# Antibody substitutions at a surface of YaaA

The binder covers a patch of helix, loop and strand on the peroxide stress protein YaaA of Acinetobacter baumannii, where charged and polar side chains lie among aromatic ones. Every structure here is a computed model, and every statement about binding rests on a calculation rather than an experiment.

Target, possibly one domain of the protein: YSSNMYGDEIYLCNKADEYYKSVNEKKIKAEIVKPVFLDQKNGKYKVISFYAKKARGLMARFIIENQLNKAEDIKAFNTEGYYFDADNSSAKELVFKRDEQ

Starting antibody Fv: VH: DVQLQESGPSLVKPSQTLSLTCSVTGDSISSGYWSWIRKFPGNRLEYMGYVIGSGNTNYNPSLKSRISITRDTSKNQYYLDLNSVTTEDTATYYCANITYYYWGQGTLVTVSA VL: DIVLTQSPATLSVTPGNSVSLSCRASQSVHKELHWYQQKSHESPRLLIKFAKTLESGIPSRFSGSGSGTDFTLSINSVETEDFGMYFCQQFHLNQVTFGGGTKLEIK

This is the structural model for those sequences.
Amino acid sequence: YSSNMYGDEIYLCNKADEYYKSVNEKKIKAEIVKPVFLDQKNGKYKVISFYAKKARGLMARFIIENQLNKAEDIKAFNTEGYYFDADNSSAKELVFKRDEQ
Amino acid sequence: DVQLQESGPSLVKPSQTLSLTCSVTGDSISSGYWSWIRKFPGNRLEYMGYVIGSGNTNYNPSLKSRISITRDTSKNQYYLDLNSVTTEDTATYYCANITYYYWGQGTLVTVSA
Amino acid sequence: DIVLTQSPATLSVTPGNSVSLSCRASQSVHKELHWYQQKSHESPRLLIKFAKTLESGIPSRFSGSGSGTDFTLSINSVETEDFGMYFCQQFHLNQVTFGGGTKLEIK
């Protein structure tokens, strides 16, 4: 009944949906969002496979440790220098960027 | 629709603990960022702290020695305790969710002998 | 700590004219800067989130711009209902701070 990351997608699950299942035998309602992680290299932001895989693990930990179940709460992710890029995001795709150090 | 409502005393004596309750309807506090913010005379806003669904907290460093924010998920309420108040703690206190931008109506608390 | 400095403290304007309000951060907050309006005896109302995204139900005469340390809230053709306090707020690196506010008043 907890939100979690499966592959490269986040399944946002609300505890209230568990009640609907037990009463109405309805499907679990889950909002699905995809976080995209861009790292700056040579002045350009791009997906760097190794860093993106690590960032997905950090995001999963962030979601689980904070019991998050809403997309707006995911936007607060800031582990290891990542920040939300609202300009290049959509309702279903949340872009996070990290600057070169 | 999510609604937040502050409740508690409107008058507190210096040196006592100010205790407020935020009652939330329309959303569960078991997840999200649930905060306390106050507005002083003169219209200055001050972030005080938040509690997240896990129970972990984040406090304004200027208040850290005096503040405690807790929650009771079974009642869908979260709480502010501010210790050792002075007249400088007189303010309107708001509960607010800072990632969904919901605010309570605010409650004026006066600290006076 | 991230400090937000708003200017001017007070801005007098005749309805129909346009204005710009400034918010400066002591360090980069990227786009994690939000704008609120607060009228007397009301709770703050969100206008703009993430520097430039207009909140649902907010008139299009409001707009936001900027990134990093310098941010602007613009009101095109101020209406009488726009008078009140305006605050910027940031939530970067788990820190929450508010600017000191700008009072928008009738000239």

Binder residues are marked HC (heavy chain) or LC (light chain), and unmarked residues belong to the target. Numbering runs sequentially along each chain, not by an antibody scheme. Each mutant is compared with the template, the best design so far.

1. What happens when HC Tyr100, in CDR-H3, changes to Arg? Prediction: binding is stronger, and this mutant becomes the template. Tyr rested against Lys70 and Glu72. Arg keeps the Lys70 contact, hydrogen-bonds to Asn69 and forms a salt bridge with Asp73, which probably outweighs having its positive charge near Lys70. Nearby, HC Tyr33 shifts from Asp73 and Ala76 to Leu68.

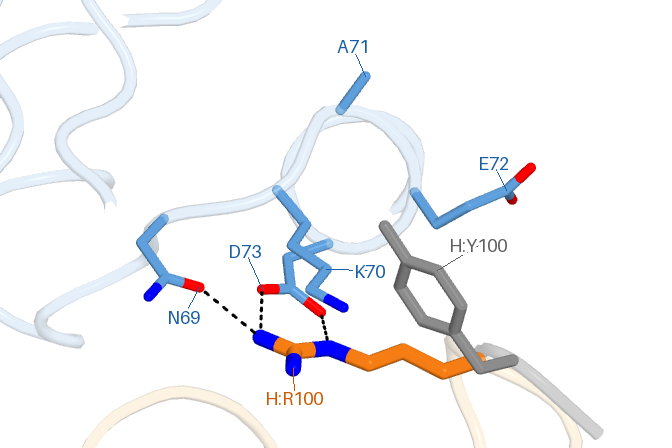
HC Tyr100 to Arg beside Asn69, Lys70, Glu72 and Asp73, with the old side chain gray, the new one orange and target residues blue. These views use one predicted model apiece and draw its polar contacts as dashes; the discussion ignores those that don't recur across predictions.

2. How does LC His30 to Leu, in CDR-L1, fare? Prediction: it ranks lower. Leu touches Tyr83, as His did, and also Gly81. However, LC Lys31 loses its salt bridge with Asp87 and LC Phe50 leaves Ala86, so the cost may lie in disturbed neighbours.

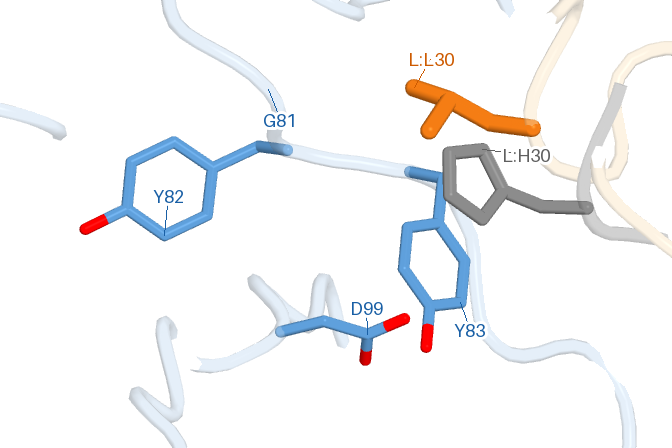
LC His30 to Leu near Gly81 and Tyr83.

3. What does HC Tyr33 to Phe do in CDR-H1? Prediction: the rank is about the same, and Tyr stays. Phe keeps the contact with Leu68 and adds Phe62 and Asn66. In this template, the ring appears to suffice without its hydroxyl.

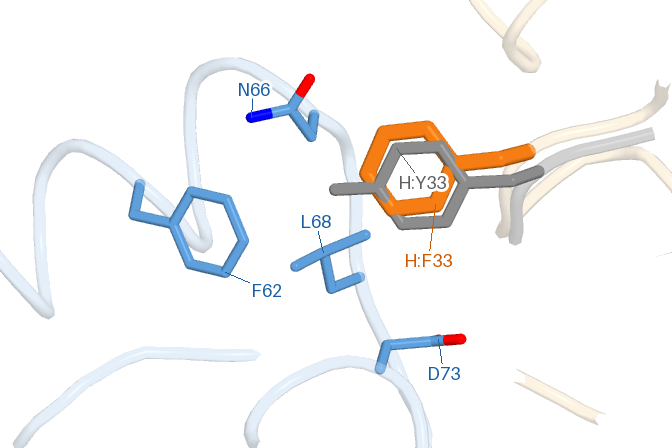
HC Tyr33 to Phe near Phe62, Asn66, Leu68 and Asp73.

4. What follows from LC Leu93 to Val in CDR-L3? Prediction: binding is essentially unchanged. Both side chains only graze Asn78, so shortening this one gives up little.

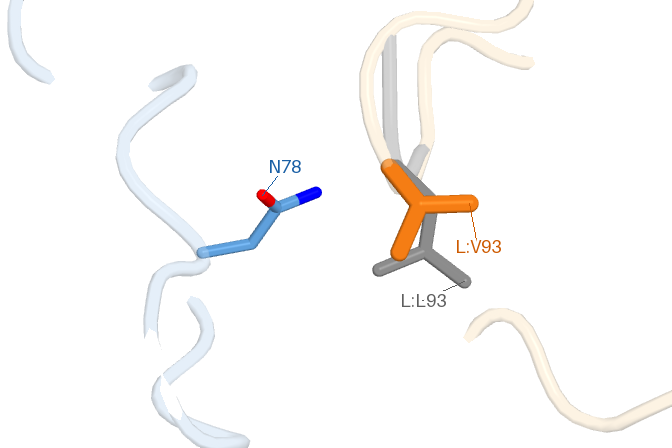
LC Leu93 to Val beside Asn78.

5. How does HC Tyr101 to Arg, in CDR-H3, compare? Prediction: it ranks level with the template and is not kept. Tyr hardly reached Glu72, whereas Arg lies against it and forms a salt bridge. The framework residue LC Lys49 loses its own bridge to Glu72, so one ion pair may simply replace another.

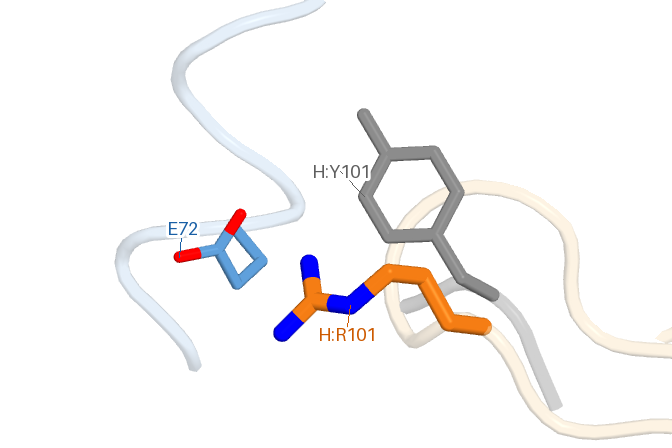
HC Tyr101 to Arg beside Glu72.

6. What about LC Leu93 to Phe? Prediction: binding is much the same. The ring makes only the glancing contact with Asn78 that Leu and Val make, suggesting that side-chain size matters little here.

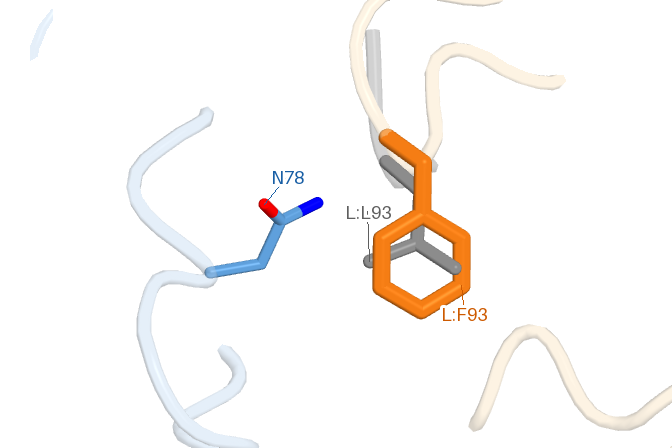
LC Leu93 to Phe beside Asn78.

7. What is the effect of HC Tyr33 to Val? Prediction: binding is far weaker. Tyr lay against Leu68, but Val has no lasting contact with the target, and LC Lys49 now sits near the like-charged Lys75. Since Phe was tolerated, the position seems to need the reach and bulk of a ring.

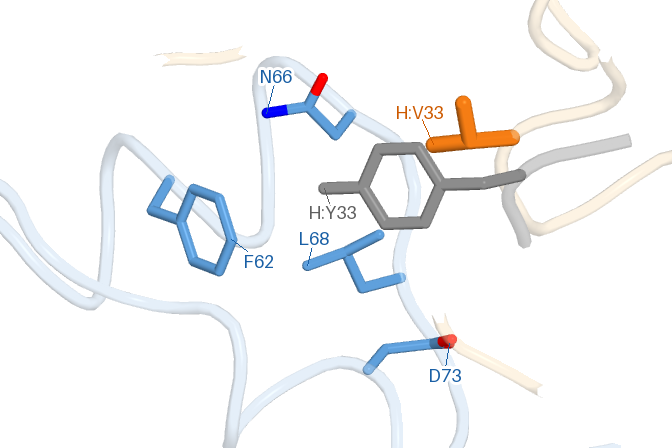
HC Tyr33 to Val near Phe62, Asn66, Leu68 and Asp73.

8. Where does HC Arg100 to Met rank? Prediction: lower than the template. Met rests on Lys70 and Glu72, like the original Tyr, and gives up the bonds to Asn69 and Asp73. A long, flexible side chain is apparently not enough without Arg's charged, hydrogen-bonding tip.

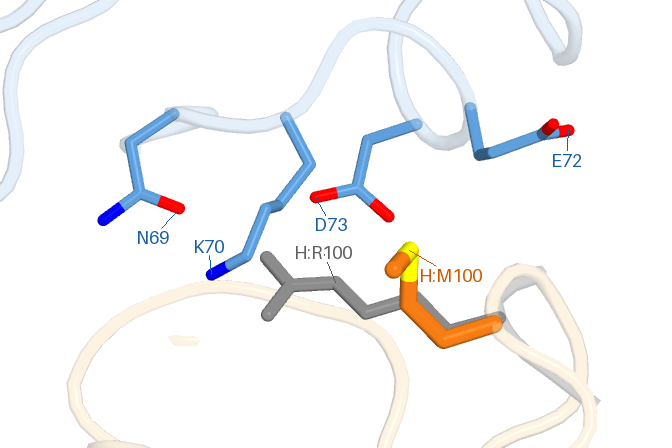
HC Arg100 to Met near Asn69, Lys70, Glu72 and Asp73.

9. What comes of HC Ile52 to Gln in CDR-H2? Prediction: the mutant ranks higher and is the new template. Ile merely touched Asn66, while Gln both touches it and hydrogen-bonds to it, an amide pairing that plausibly explains the gain. HC Tyr33 also regains Asp73, and HC Ser54 settles against Gln67. The salt bridge from LC Lys49 to Glu72 disappears, so it seems dispensable.

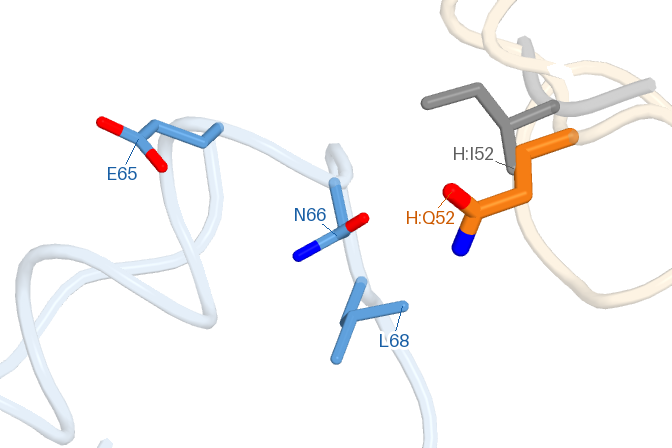
HC Ile52 to Gln near Glu65, Asn66 and Leu68.

10. How does LC Val29 to Ile, in CDR-L1, affect binding? Prediction: there is no appreciable change. Neither residue makes steady contact with the target. Hydrogen bonds from LC Glu32 to the Phe84 backbone and from LC His92 to Asn78 drop out at no evident cost.

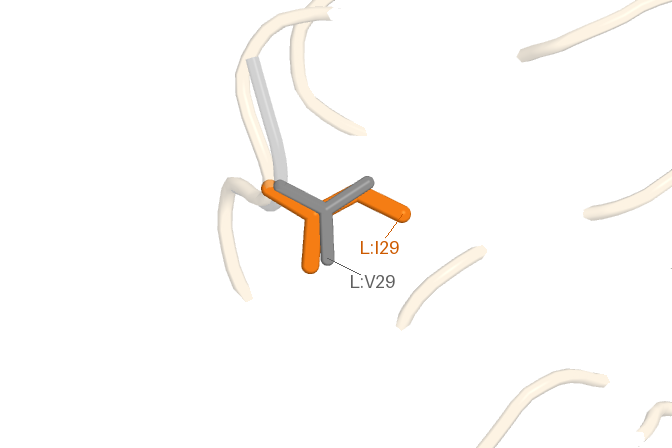
LC Val29 to Ile, with no target residue close enough to be drawn.

11. What does HC Thr99 to Ile bring to CDR-H3? Prediction: weaker binding. The Thr hydroxyl hydrogen-bonded to Asp73, whereas Ile only brushes Glu72, Asp73 and Ala76. A nonpolar group probably suits this acidic spot poorly. HC Ser54 also loses its backbone hydrogen bond to Gln67.

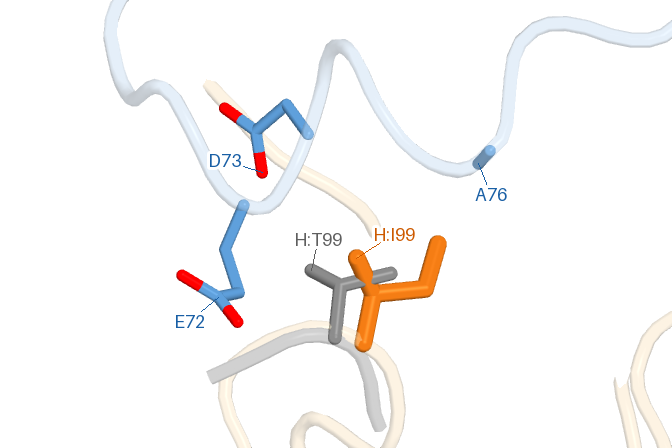
HC Thr99 to Ile near Glu72, Asp73 and Ala76.

12. How does HC Tyr33 to Phe fare in the template carrying HC Gln52? Prediction: it ranks lower. Tyr now touches both Leu68 and Asp73, and Phe keeps Leu68 but trades Asp73 for Asn66. Tyr had no Asp73 contact to lose in mutant 3, which may be why the same substitution was neutral there.

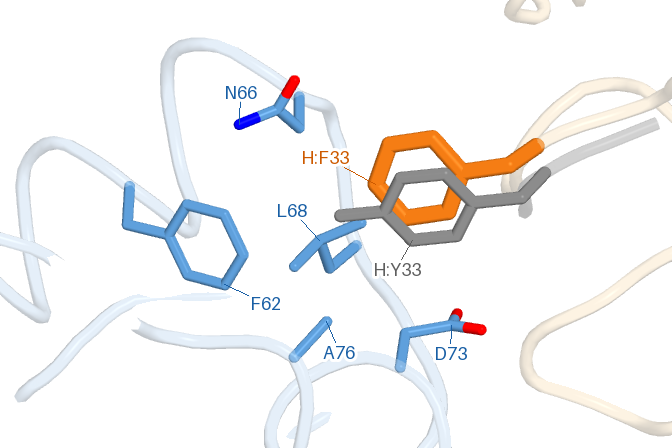
HC Tyr33 to Phe near Asn66, Leu68, Asp73 and Ala76.

13. What happens with LC Thr53 to Ile in CDR-L2? Prediction: the rank holds steady. Thr skims Ala86, and Ile skims Ala86 and Asp87, presumably too lightly to matter.

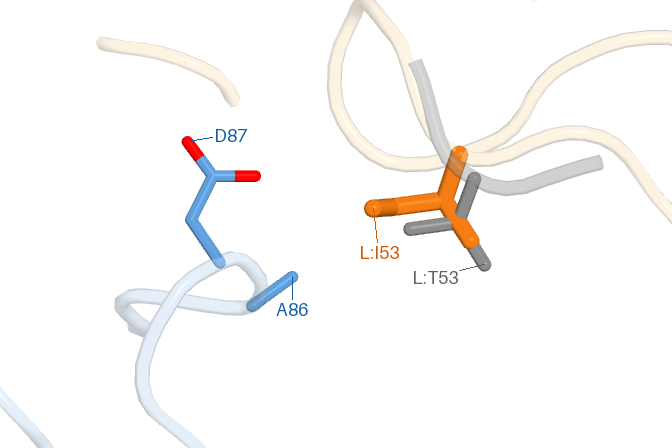
LC Thr53 to Ile near Ala86 and Asp87.

14. What results from HC Ser31 to Arg in CDR-H1? Prediction: the mutant ranks far lower. Ser hydrogen-bonded to the backbones of Gln67 and Asn69 and to the Asn69 side chain. Arg still touches both residues but loses those bonds, reaching instead to Ser2 and the Tyr1 backbone. HC Tyr33 also leaves Asp73. A small hydroxyl side chain likely fits this loop in a way that a long one cannot.

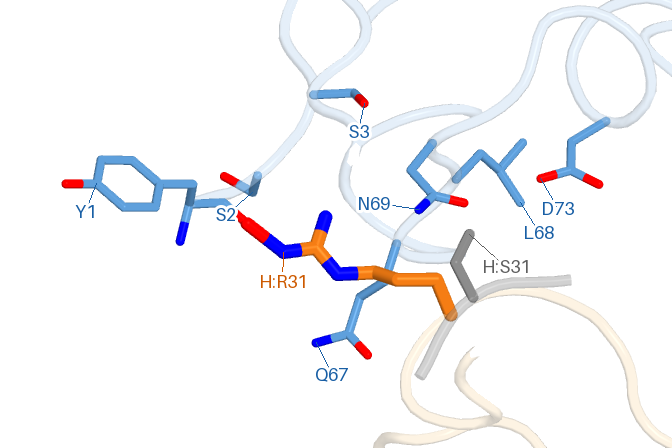
HC Ser31 to Arg near Tyr1, Ser2, Gln67 and Asn69.

15. How does LC Glu32 to Gln, in CDR-L1, turn out? Prediction: binding is comparable to the template's. Glu hydrogen-bonded to Asn78 and the Phe84 backbone, while Gln only grazes Lys75 and Phe84. LC His92 and LC Leu93 lose their bonds to Asn78 too. The contacts do not explain why these losses cost so little.

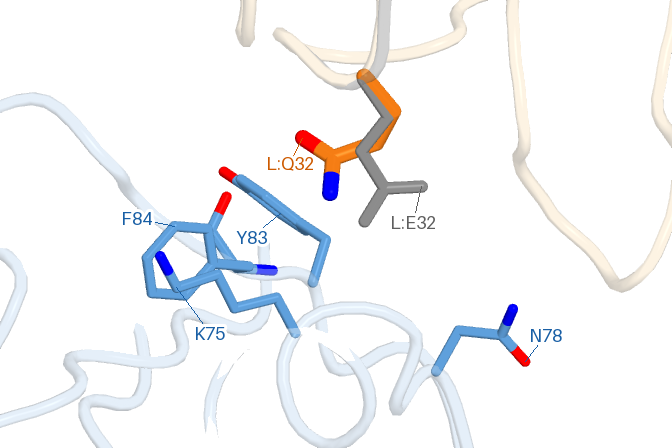
LC Glu32 to Gln near Lys75, Asn78 and Phe84.

16. What does LC His92 to Tyr do in CDR-L3? Prediction: it ranks about equal. A hydrogen bond to Asn78 gives way to simple packing, again suggesting that bonds to this residue contribute little.

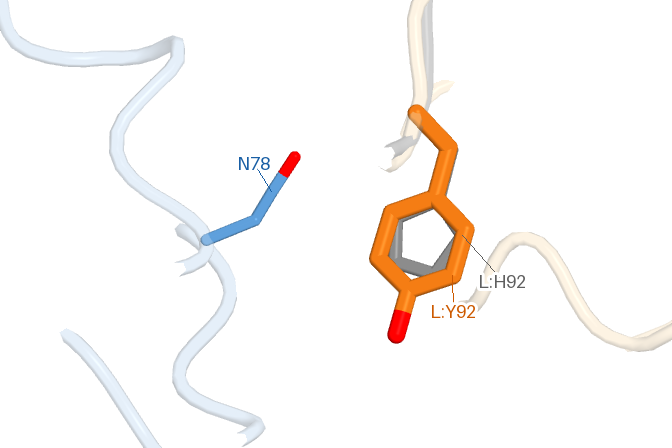
LC His92 to Tyr beside Asn78.

17. Where does LC Phe50 to Tyr, in CDR-L2, rank? Prediction: alongside the template, which stays as it is. Both rings lie against Lys75, Phe84 and Ala86, and the added hydroxyl finds no new partner.

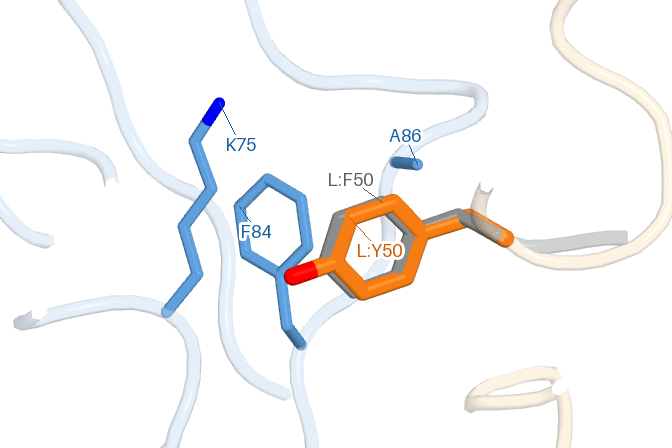
LC Phe50 to Tyr near Lys75, Phe84 and Ala86.

The best design is mutant 9, which carries HC Tyr100 to Arg and HC Ile52 to Gln. Its predicted binding is far stronger than that of the starting antibody, and its interface is modelled with confidence.

Final sequence: VH: DVQLQESGPSLVKPSQTLSLTCSVTGDSISSGYWSWIRKFPGNRLEYMGYVQGSGNTNYNPSLKSRISITRDTSKNQYYLDLNSVTTEDTATYYCANITRYYWGQGTLVTVSA VL: DIVLTQSPATLSVTPGNSVSLSCRASQSVHKELHWYQQKSHESPRLLIKFAKTLESGIPSRFSGSGSGTDFTLSINSVETEDFGMYFCQQFHLNQVTFGGGTKLEIK

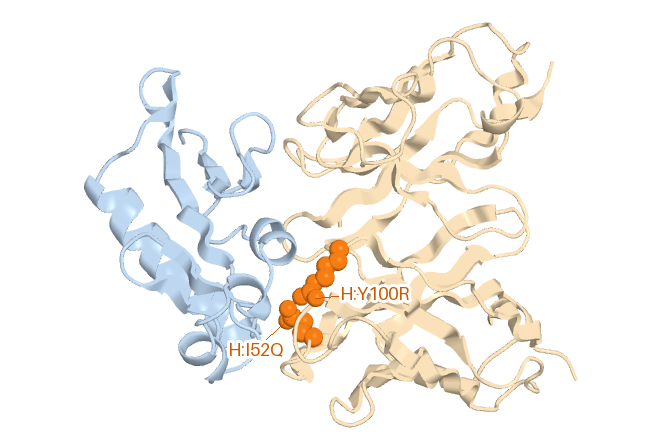
The final complex, with the target pale blue, the binder pale orange and the side chains that differ from the start as orange spheres.

The predictions favor a heavy chain that meets the target from Asn66 to Asp73 with well-placed polar groups. That means a small hydroxyl at HC 31 for Gln67 and Asn69, an amide at HC 52 for Asn66, a hydroxyl at HC 99 for Asp73, and Arg at HC 100 for Asn69 and Asp73. At HC 33 they favor an aromatic ring against Leu68, preferably Tyr once HC Gln52 is present. HC Asp27 pairs with Lys70 in the model but was never varied.

On the light chain, the predictions favor keeping His at LC 30 by Tyr83 and accept either Phe or Tyr at LC 50. LC Lys31 and LC Lys52 pair with Asp87, though neither was substituted. The changes tried at LC 29, 32, 53, 92 and 93 make little difference. The substitutions to avoid, as computed, are above all Arg at HC 31 and Val at HC 33, followed by nonpolar replacements at HC 99, HC 100 and LC 30.